# Fitting an antibody Fv to a Dickeya peptidylprolyl isomerase

This site on a Dickeya peptidylprolyl isomerase mixes aromatic and aliphatic side chains with acids, bases and exposed backbone. A binder must cover the greasy surface while compensating any polar group it strips of water.

The target sequence: MANTAAALHILVDTEQQATDILAQLEKGADFQQLAKKHSTCPSKRNGGDLGEFRKGDMVPDFDKAVFSCELLKPFGPVKTQFGYHIIKVLYRN

The starting antibody Fv: VH: EVQLVESGGGLVQPGGSLKLSCAASGFDFKYVFINWVRQAPGKGLEWVARIETKAQGYDTYYADSVKDRFTISRDDSKNTAYLQMNNLKTEDTAVYYCARTFVLNPGGFDYWGQGTLVTVSS VL: QTVVTQEPSLTVSPGGTVTLTCGSSTGAVTDKNFANWVQQKPGQAPRGLIGSTNNRFSGTPARFSGSLLGGKAALTLSGVQPEDEAEYYCLLKHGDLMVFGGGTKLTVL

Predicted structure:
Amino acid sequence: MANTAAALHILVDTEQQATDILAQLEKGADFQQLAKKHSTCPSKRNGGDLGEFRKGDMVPDFDKAVFSCELLKPFGPVKTQFGYHIIKVLYRN
Amino acid sequence: EVQLVESGGGLVQPGGSLKLSCAASGFDFKYVFINWVRQAPGKGLEWVARIETKAQGYDTYYADSVKDRFTISRDDSKNTAYLQMNNLKTEDTAVYYCARTFVLNPGGFDYWGQGTLVTVSS
Amino acid sequence: QTVVTQEPSLTVSPGGTVTLTCGSSTGAVTDKNFANWVQQKPGQAPRGLIGSTNNRFSGTPARFSGSLLGGKAALTLSGVQPEDEAEYYCLLKHGDLMVFGGGTKLTVL
Repeated sequence: MANTAAALHILVDTEQQATDILAQLEKGADFQQLAKKHSTCPSKRNGGDLGEFRKGDMVPDFDKAVFSCELLKPFGPVKTQFGYHIIKVLYRN
Repeated sequence: EVQLVESGGGLVQPGGSLKLSCAASGFDFKYVFINWVRQAPGKGLEWVARIETKAQGYDTYYADSVKDRFTISRDDSKNTAYLQMNNLKTEDTAVYYCARTFVLNPGGFDYWGQGTLVTVSS
Repeated sequence: QTVVTQEPSLTVSPGGTVTLTCGSSTGAVTDKNFANWVQQKPGQAPRGLIGSTNNRFSGTPARFSGSLLGGKAALTLSGVQPEDEAEYYCLLKHGDLMVFGGGTKLTVL
């Protein structure tokens, strides 16, 4: 069972914004460039990089997605109290 | 195991300076926010400052009571955060704790240090 | 200046149920305030119990639960034990700042 993960994310205000970005990612758009352009999280400055964290470190719905979704594939939208996330898990250990 | 260990407290006169350290182990320090929280003798907890990660631009935030007198910093190569306290006042007398949080869990103060005492007295 | 308000003291019998509240001078408390509950026993460092309104940290007993209630954050202890006698602090996020309440002294009699 994985205890740590590293992830990128894009945070937006609406579900439609997240859906539009996810569609672009499915067509091969660069995740980190879309994060820099669209994300409302300060992590946008480094392409949405959240670094490494342990299971349970982030808010529950984000954590659940990170530890269940497919690696290296953009996943979302995920709703939290911050808004809507698109997540790309780089690795889990 | 996750550990945070504060040091650098002591007795100082009003107007003086001290620098506190918060040494971390048992987790990847460069990916967490570090907060300082203080507690004056017989009083409640007061949040003092936060420093964010490199990914967040190392942004810093301060309570109004310490703004412009205290500076929070970090050295990720040493797994250590610092609180530089200048122009100290008697009301800064407190036990100073460090605690960690995360960008997507900023209220998740799960691990705390044991504290270091700063006494500001003539 | 934001003020976070808690009951100064509450008393509960062993096995009883008590709810501590945490209000904000700026308006209703919502999940965007990321309410955090911290326990402190005399002479000890604070211990985190619950974050993000209702998320128990590892090691927090199940008798502790967090919620939003009537525009305030709430910590409910069900089946209170003598060792729950402590001071309980609420911490709310307001913008980029964190603000502690004054603390509630819980007496178990």

Every structure and outcome here is computed, and none has been tested in the laboratory. Numbering runs sequentially along each chain; binder residues carry VH or VL, and all others are the target's. Each mutant is built on, and compared with, the best design so far, called the reference.

## The hydrophobic pocket and its rim

What does VH D59→K + VH L104→Y + VL K32→Q do? It is expected to reduce affinity. In the reference, VH D59 forms a salt bridge with target R45, VH L104 sits among H9, L50, M58, F62, F82 and H85, and VL K32 grazes Q81. The mutant cannot be placed reliably. Charge repulsion and a crowded pocket are both plausible, but the three mutations cannot be judged separately.

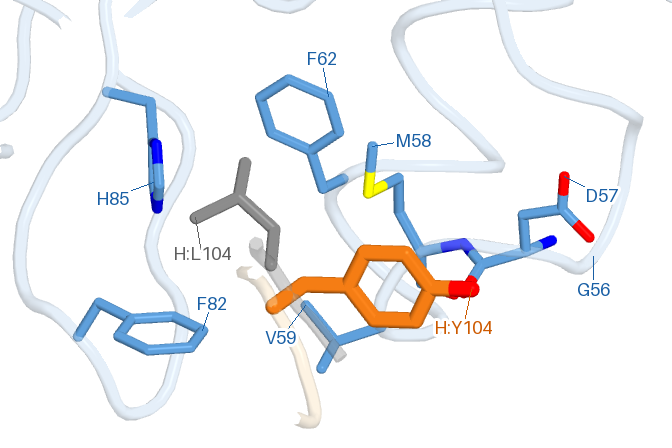
VH L104→Y on the reference pose near target M58, F62, F82 and H85, with the old side chain gray, the new one orange and the target's residues blue. In every panel, a dashed line is a polar contact in that particular model; some don't hold up in repeat predictions, and the text doesn't count them.

How does VH A55→W fare? Predicted affinity falls. The alanine, in CDR-H2, only brushes target P42, S43, N46 and D49. With tryptophan the binding geometry is uncertain, so the contacts do not explain the loss.

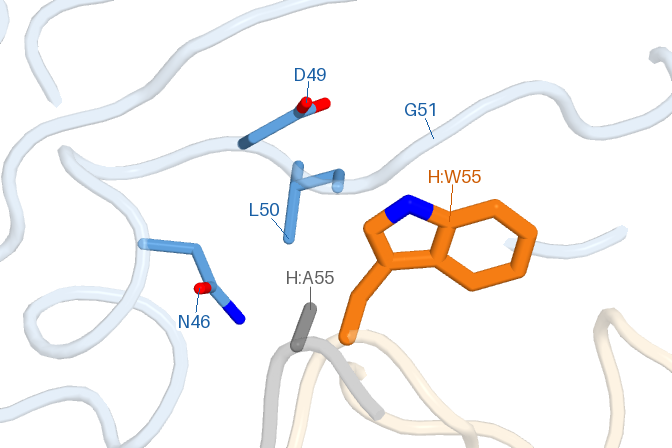
VH A55→W beside target N46, D49, L50 and G51.

What follows from VL F34→S? The mutation is expected to reduce affinity. The CDR-L1 phenylalanine rests against target Q81 and F82, and no dependable arrangement emerges with serine. A small hydroxyl side chain probably cannot replace the ring's broad surface.

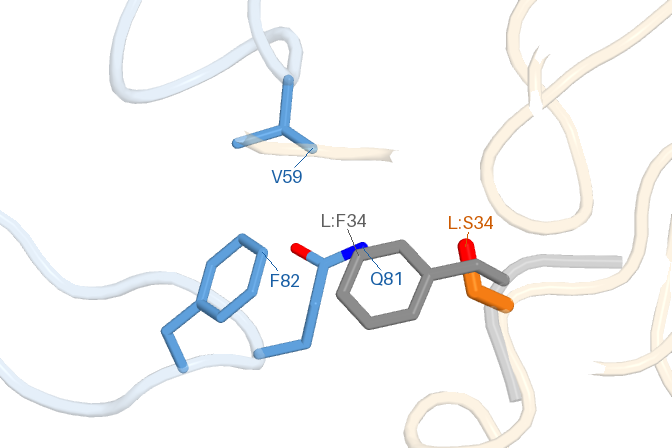
VL F34→S on the reference pose, with target V59, Q81 and F82.

What happens when VH F102→Y adds a hydroxyl? Reduced affinity is again the prediction. This CDR-H3 ring lies against target D57 and M58, whereas the mutant's placement is unresolved. The hydroxyl may lack room or a hydrogen-bond partner.

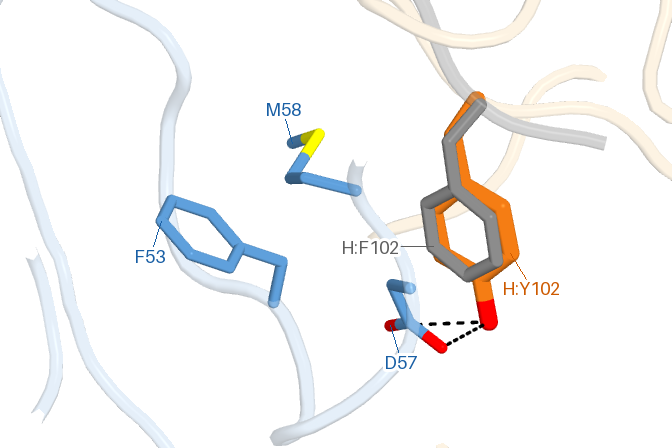
VH F102→Y near target F53, D57 and M58.

## Where CDR-H2 and CDR-H3 meet the target

How much does VH G57→F matter? Affinity is expected to stay about the same, so glycine remains. Where glycine scarcely reaches target R45, phenylalanine covers R45 and N46. VL D31 and VL T53 gain hydrogen bonds to Q81, but VH Y31 loses contact with G51 and VH Q56 loses its backbone hydrogen bond to R45. These shifts may cancel.

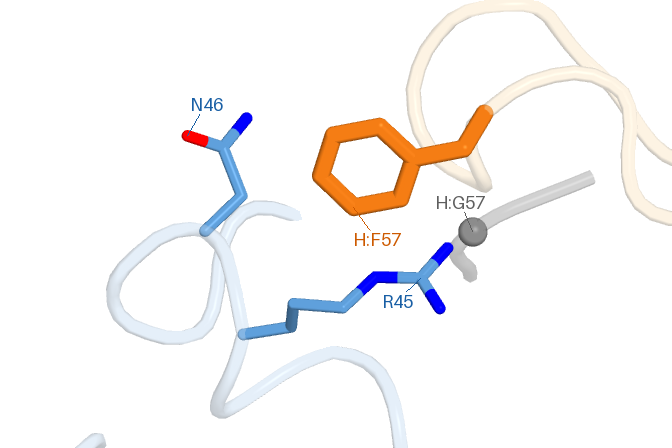
VH G57→F beside target R45 and N46.

What is the effect of VH N105→M? It is expected to reduce affinity, leaving the starting design as the reference. The asparagine contacts target D57 and M58 and hydrogen-bonds to the D57 backbone. Methionine cannot donate such a bond, which may be why this mutant has no well-defined placement.

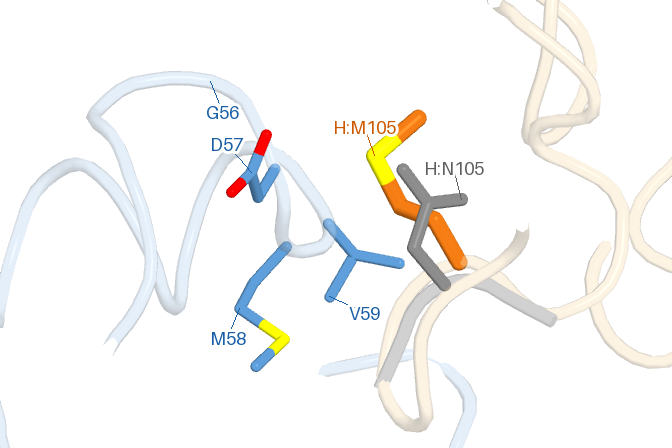
VH N105→M on the reference pose, with target G56, D57, M58 and V59.

And if VH V103→E puts a charge in CDR-H3? This is expected to enhance affinity, and the mutant becomes the reference. Valine only skims target C41, L50, M58 and F82, while glutamate settles against C41. No salt bridge appears, so longer reach may matter more than charge.

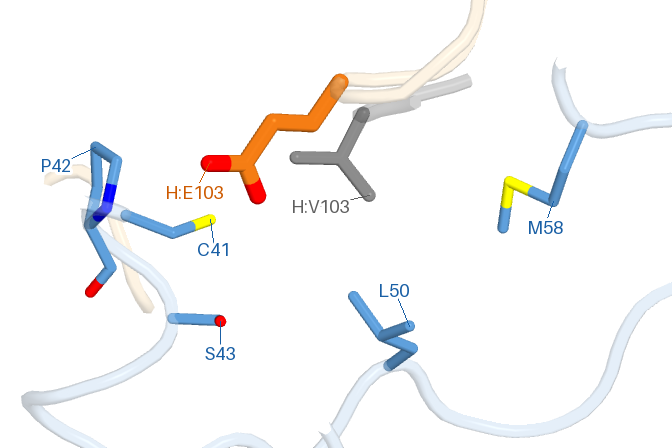
VH V103→E near target C41, P42, S43, L50 and M58.

What does VH A55→W do in this background? Now it is expected to enhance affinity, and it is kept. In this reference, VH A55 makes a backbone hydrogen bond to target R45; tryptophan preserves it and leans on R45 and N46. VH Y31 gains contact with D49 and VL D31 a backbone hydrogen bond to Q81, though VH E103 leaves C41. Only VH V103→E distinguishes the two tryptophan mutants, so the glutamate may seat the Fv in a way that accommodates the ring.

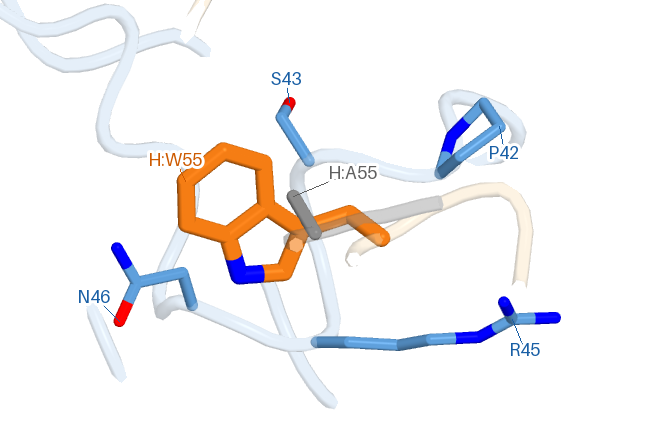
VH A55→W with target P42, S43, R45 and N46.

Where does VH Q56→D lead? A large enhancement of affinity is expected, and the aspartate is carried forward. Both side chains rest on target P42, so the contacts leave the gain unexplained. Longer-range attraction to nearby R45 is one possibility.

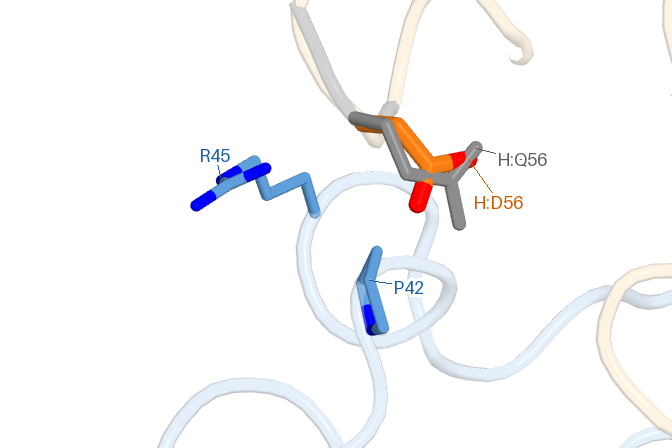
VH Q56→D beside target P42 and R45.

## The pocket and its flanks

How does VH F102→L + VH L104→F + VH N105→L compare? It is expected to reduce affinity sharply. In the reference, VH F102 covers target F53, D57 and M58, VH L104 fills the pocket while pairing backbone to backbone with V59, and VH N105 bonds to the D57 backbone. The mutant yields no trustworthy complex. A lost ring, a bulkier pocket residue and a missing amide could each contribute.

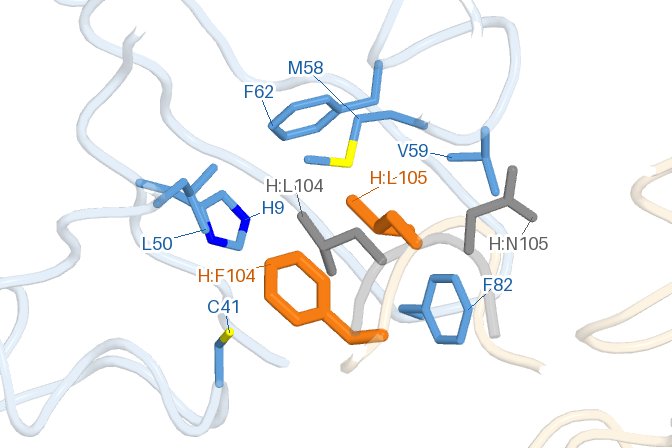
VH L104→F + VH N105→L near target H9, L50, M58, V59, F62 and F82.

What about VH W55→Q + VH L104→F + VL S52→D? Predicted affinity drops steeply, and the reference stands. The mutations replace the ring lying on target R45 and N46, enlarge the pocket residue, and put an acid where serine lightly meets V59, P60 and Q81. The new contacts cannot be determined. Every mutant with an aromatic at VH 104 fares worse, suggesting limited room, although none tests that position alone.

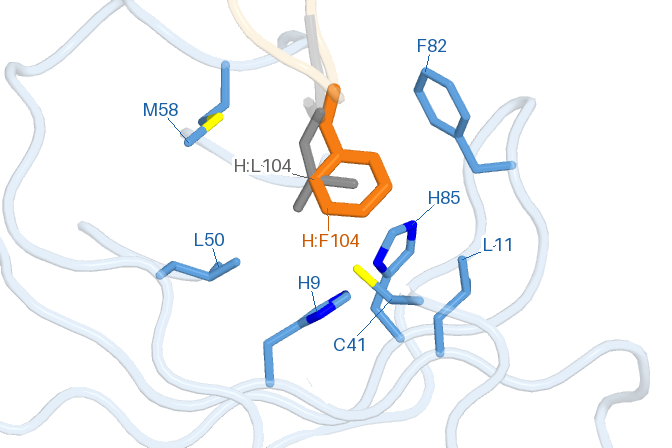
VH L104→F among target H9, L11, C41, L50, M58, F82 and H85.

What comes of VH W55→V + VH D110→A + VL N55→S? Together they are expected to enhance affinity, and all three enter the reference. Valine contacts target P42, R45 and N46, without the earlier backbone hydrogen bond. Alanine removes an acid close to D57, and serine rests on P60 as asparagine does. Elsewhere VH V2 meets R54 and VL D31 presses against Q81, although VH R100 nears the like-charged R54. Relief of repulsion from D57 is a reasonable inference, but no single mutation can take the credit.

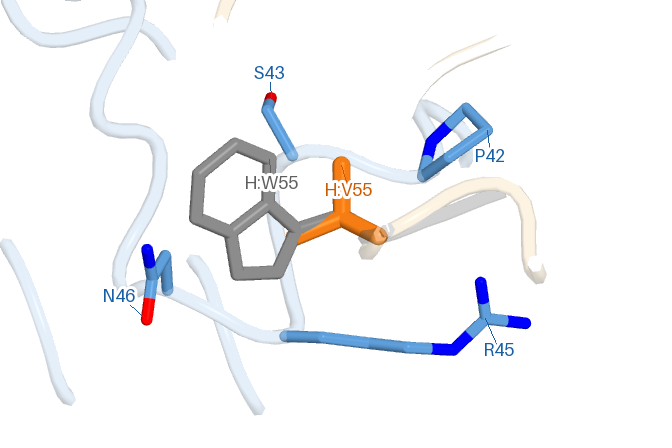
VH W55→V with target P42, S43, R45 and N46.

## The polar edges

How does the interface respond to VH Y31→K? The mutation is expected to reduce affinity. The CDR-H1 tyrosine hydrogen-bonds to target D49 and lies across D49, L50 and G51. Lysine forms a salt bridge with D49 and still touches L50 and G51, but VH V55 loses contact with R45. The ion pair apparently does not repay the loss of the ring.

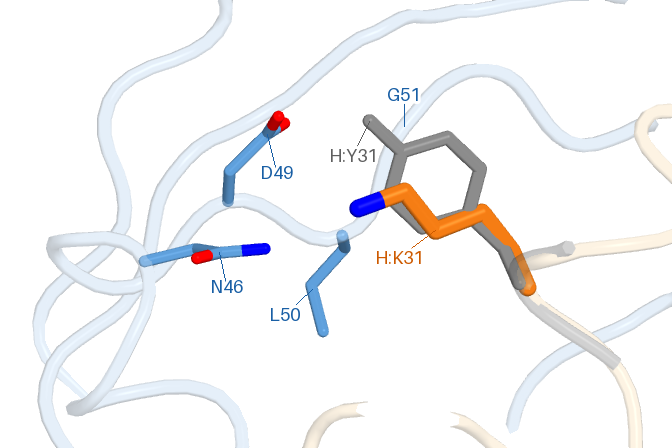
VH Y31→K near target N46, D49, L50 and G51.

What does one extra methylene do in VH N105→Q? A large reduction in affinity is expected. Glutamine keeps contact with target M58 and V59 and lies against D57, but asparagine's hydrogen bond to the D57 backbone disappears, and VL S52 parts from P60. As the methionine mutant also suggests, this position seems to need a donor at just the right distance.

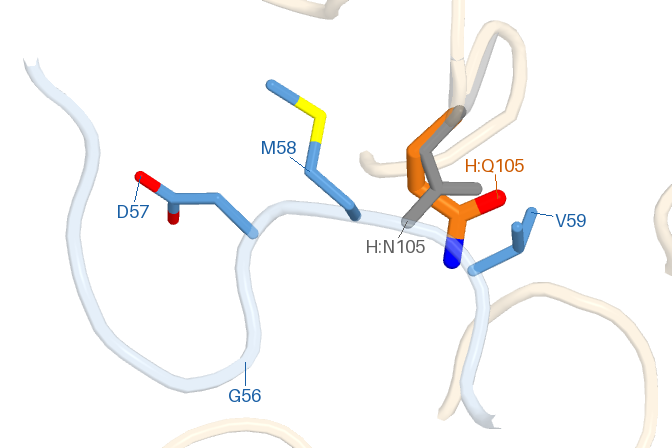
VH N105→Q beside target G56, D57, M58 and V59.

What changes with VH G26→Q? Predicted affinity is essentially unchanged, and glycine stays. Either residue hydrogen-bonds to target R54 through its backbone, which probably leaves the side chain little to do.

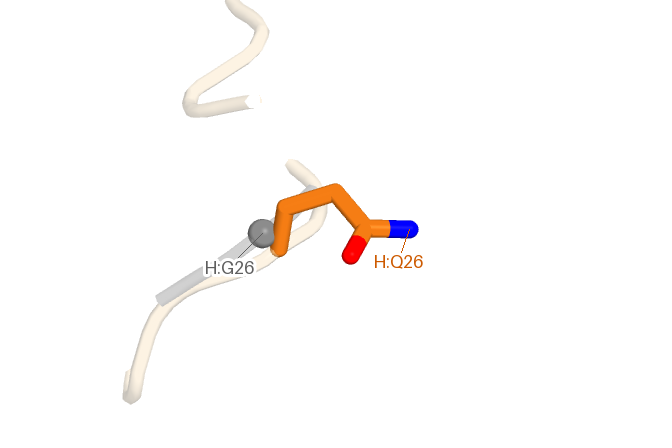
VH G26→Q, with no target residue close enough to be drawn.

## The whole interface

The best design carries VH A55→V + VH Q56→D + VH V103→E + VH D110→A + VL N55→S. Its interface is modelled with confidence, and the combination is expected to enhance affinity greatly over the start.

Its sequence: VH: EVQLVESGGGLVQPGGSLKLSCAASGFDFKYVFINWVRQAPGKGLEWVARIETKVDGYDTYYADSVKDRFTISRDDSKNTAYLQMNNLKTEDTAVYYCARTFELNPGGFAYWGQGTLVTVSS VL: QTVVTQEPSLTVSPGGTVTLTCGSSTGAVTDKNFANWVQQKPGQAPRGLIGSTNSRFSGTPARFSGSLLGGKAALTLSGVQPEDEAEYYCLLKHGDLMVFGGGTKLTVL

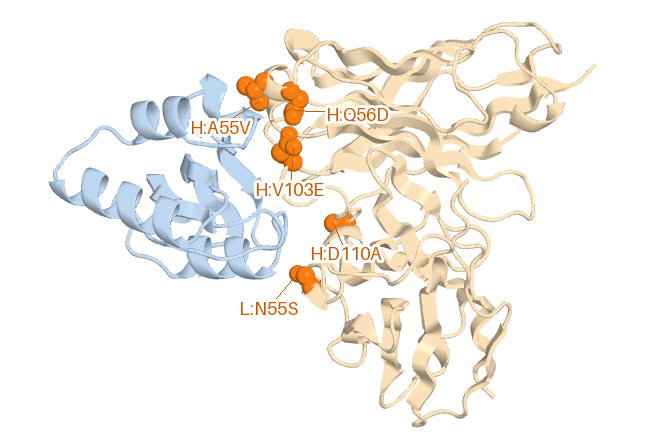
The final complex, with the target pale blue, the binder pale orange and side chains that differ from the start as orange spheres.

The predictions favor a closely fitted CDR-H3: phenylalanine at VH 102 over target F53, D57 and M58, leucine at VH 104 in the pocket, and asparagine at VH 105 bonded to the D57 backbone. Around this core they favor aromatic rings at VH 31 and VL 34, and acids at VH 56 and VH 103 beside target P42. A hydrophobic residue at VH 55 suits R45 and N46, though tryptophan helps only with VH E103 present. Alanine at VH 110 and serine at VL 55 are supported only as part of a combination.

The changes to avoid are lengthening VH N105, adding a hydroxyl to VH F102, removing the flanking rings and, less certainly, placing an aromatic at VH 104.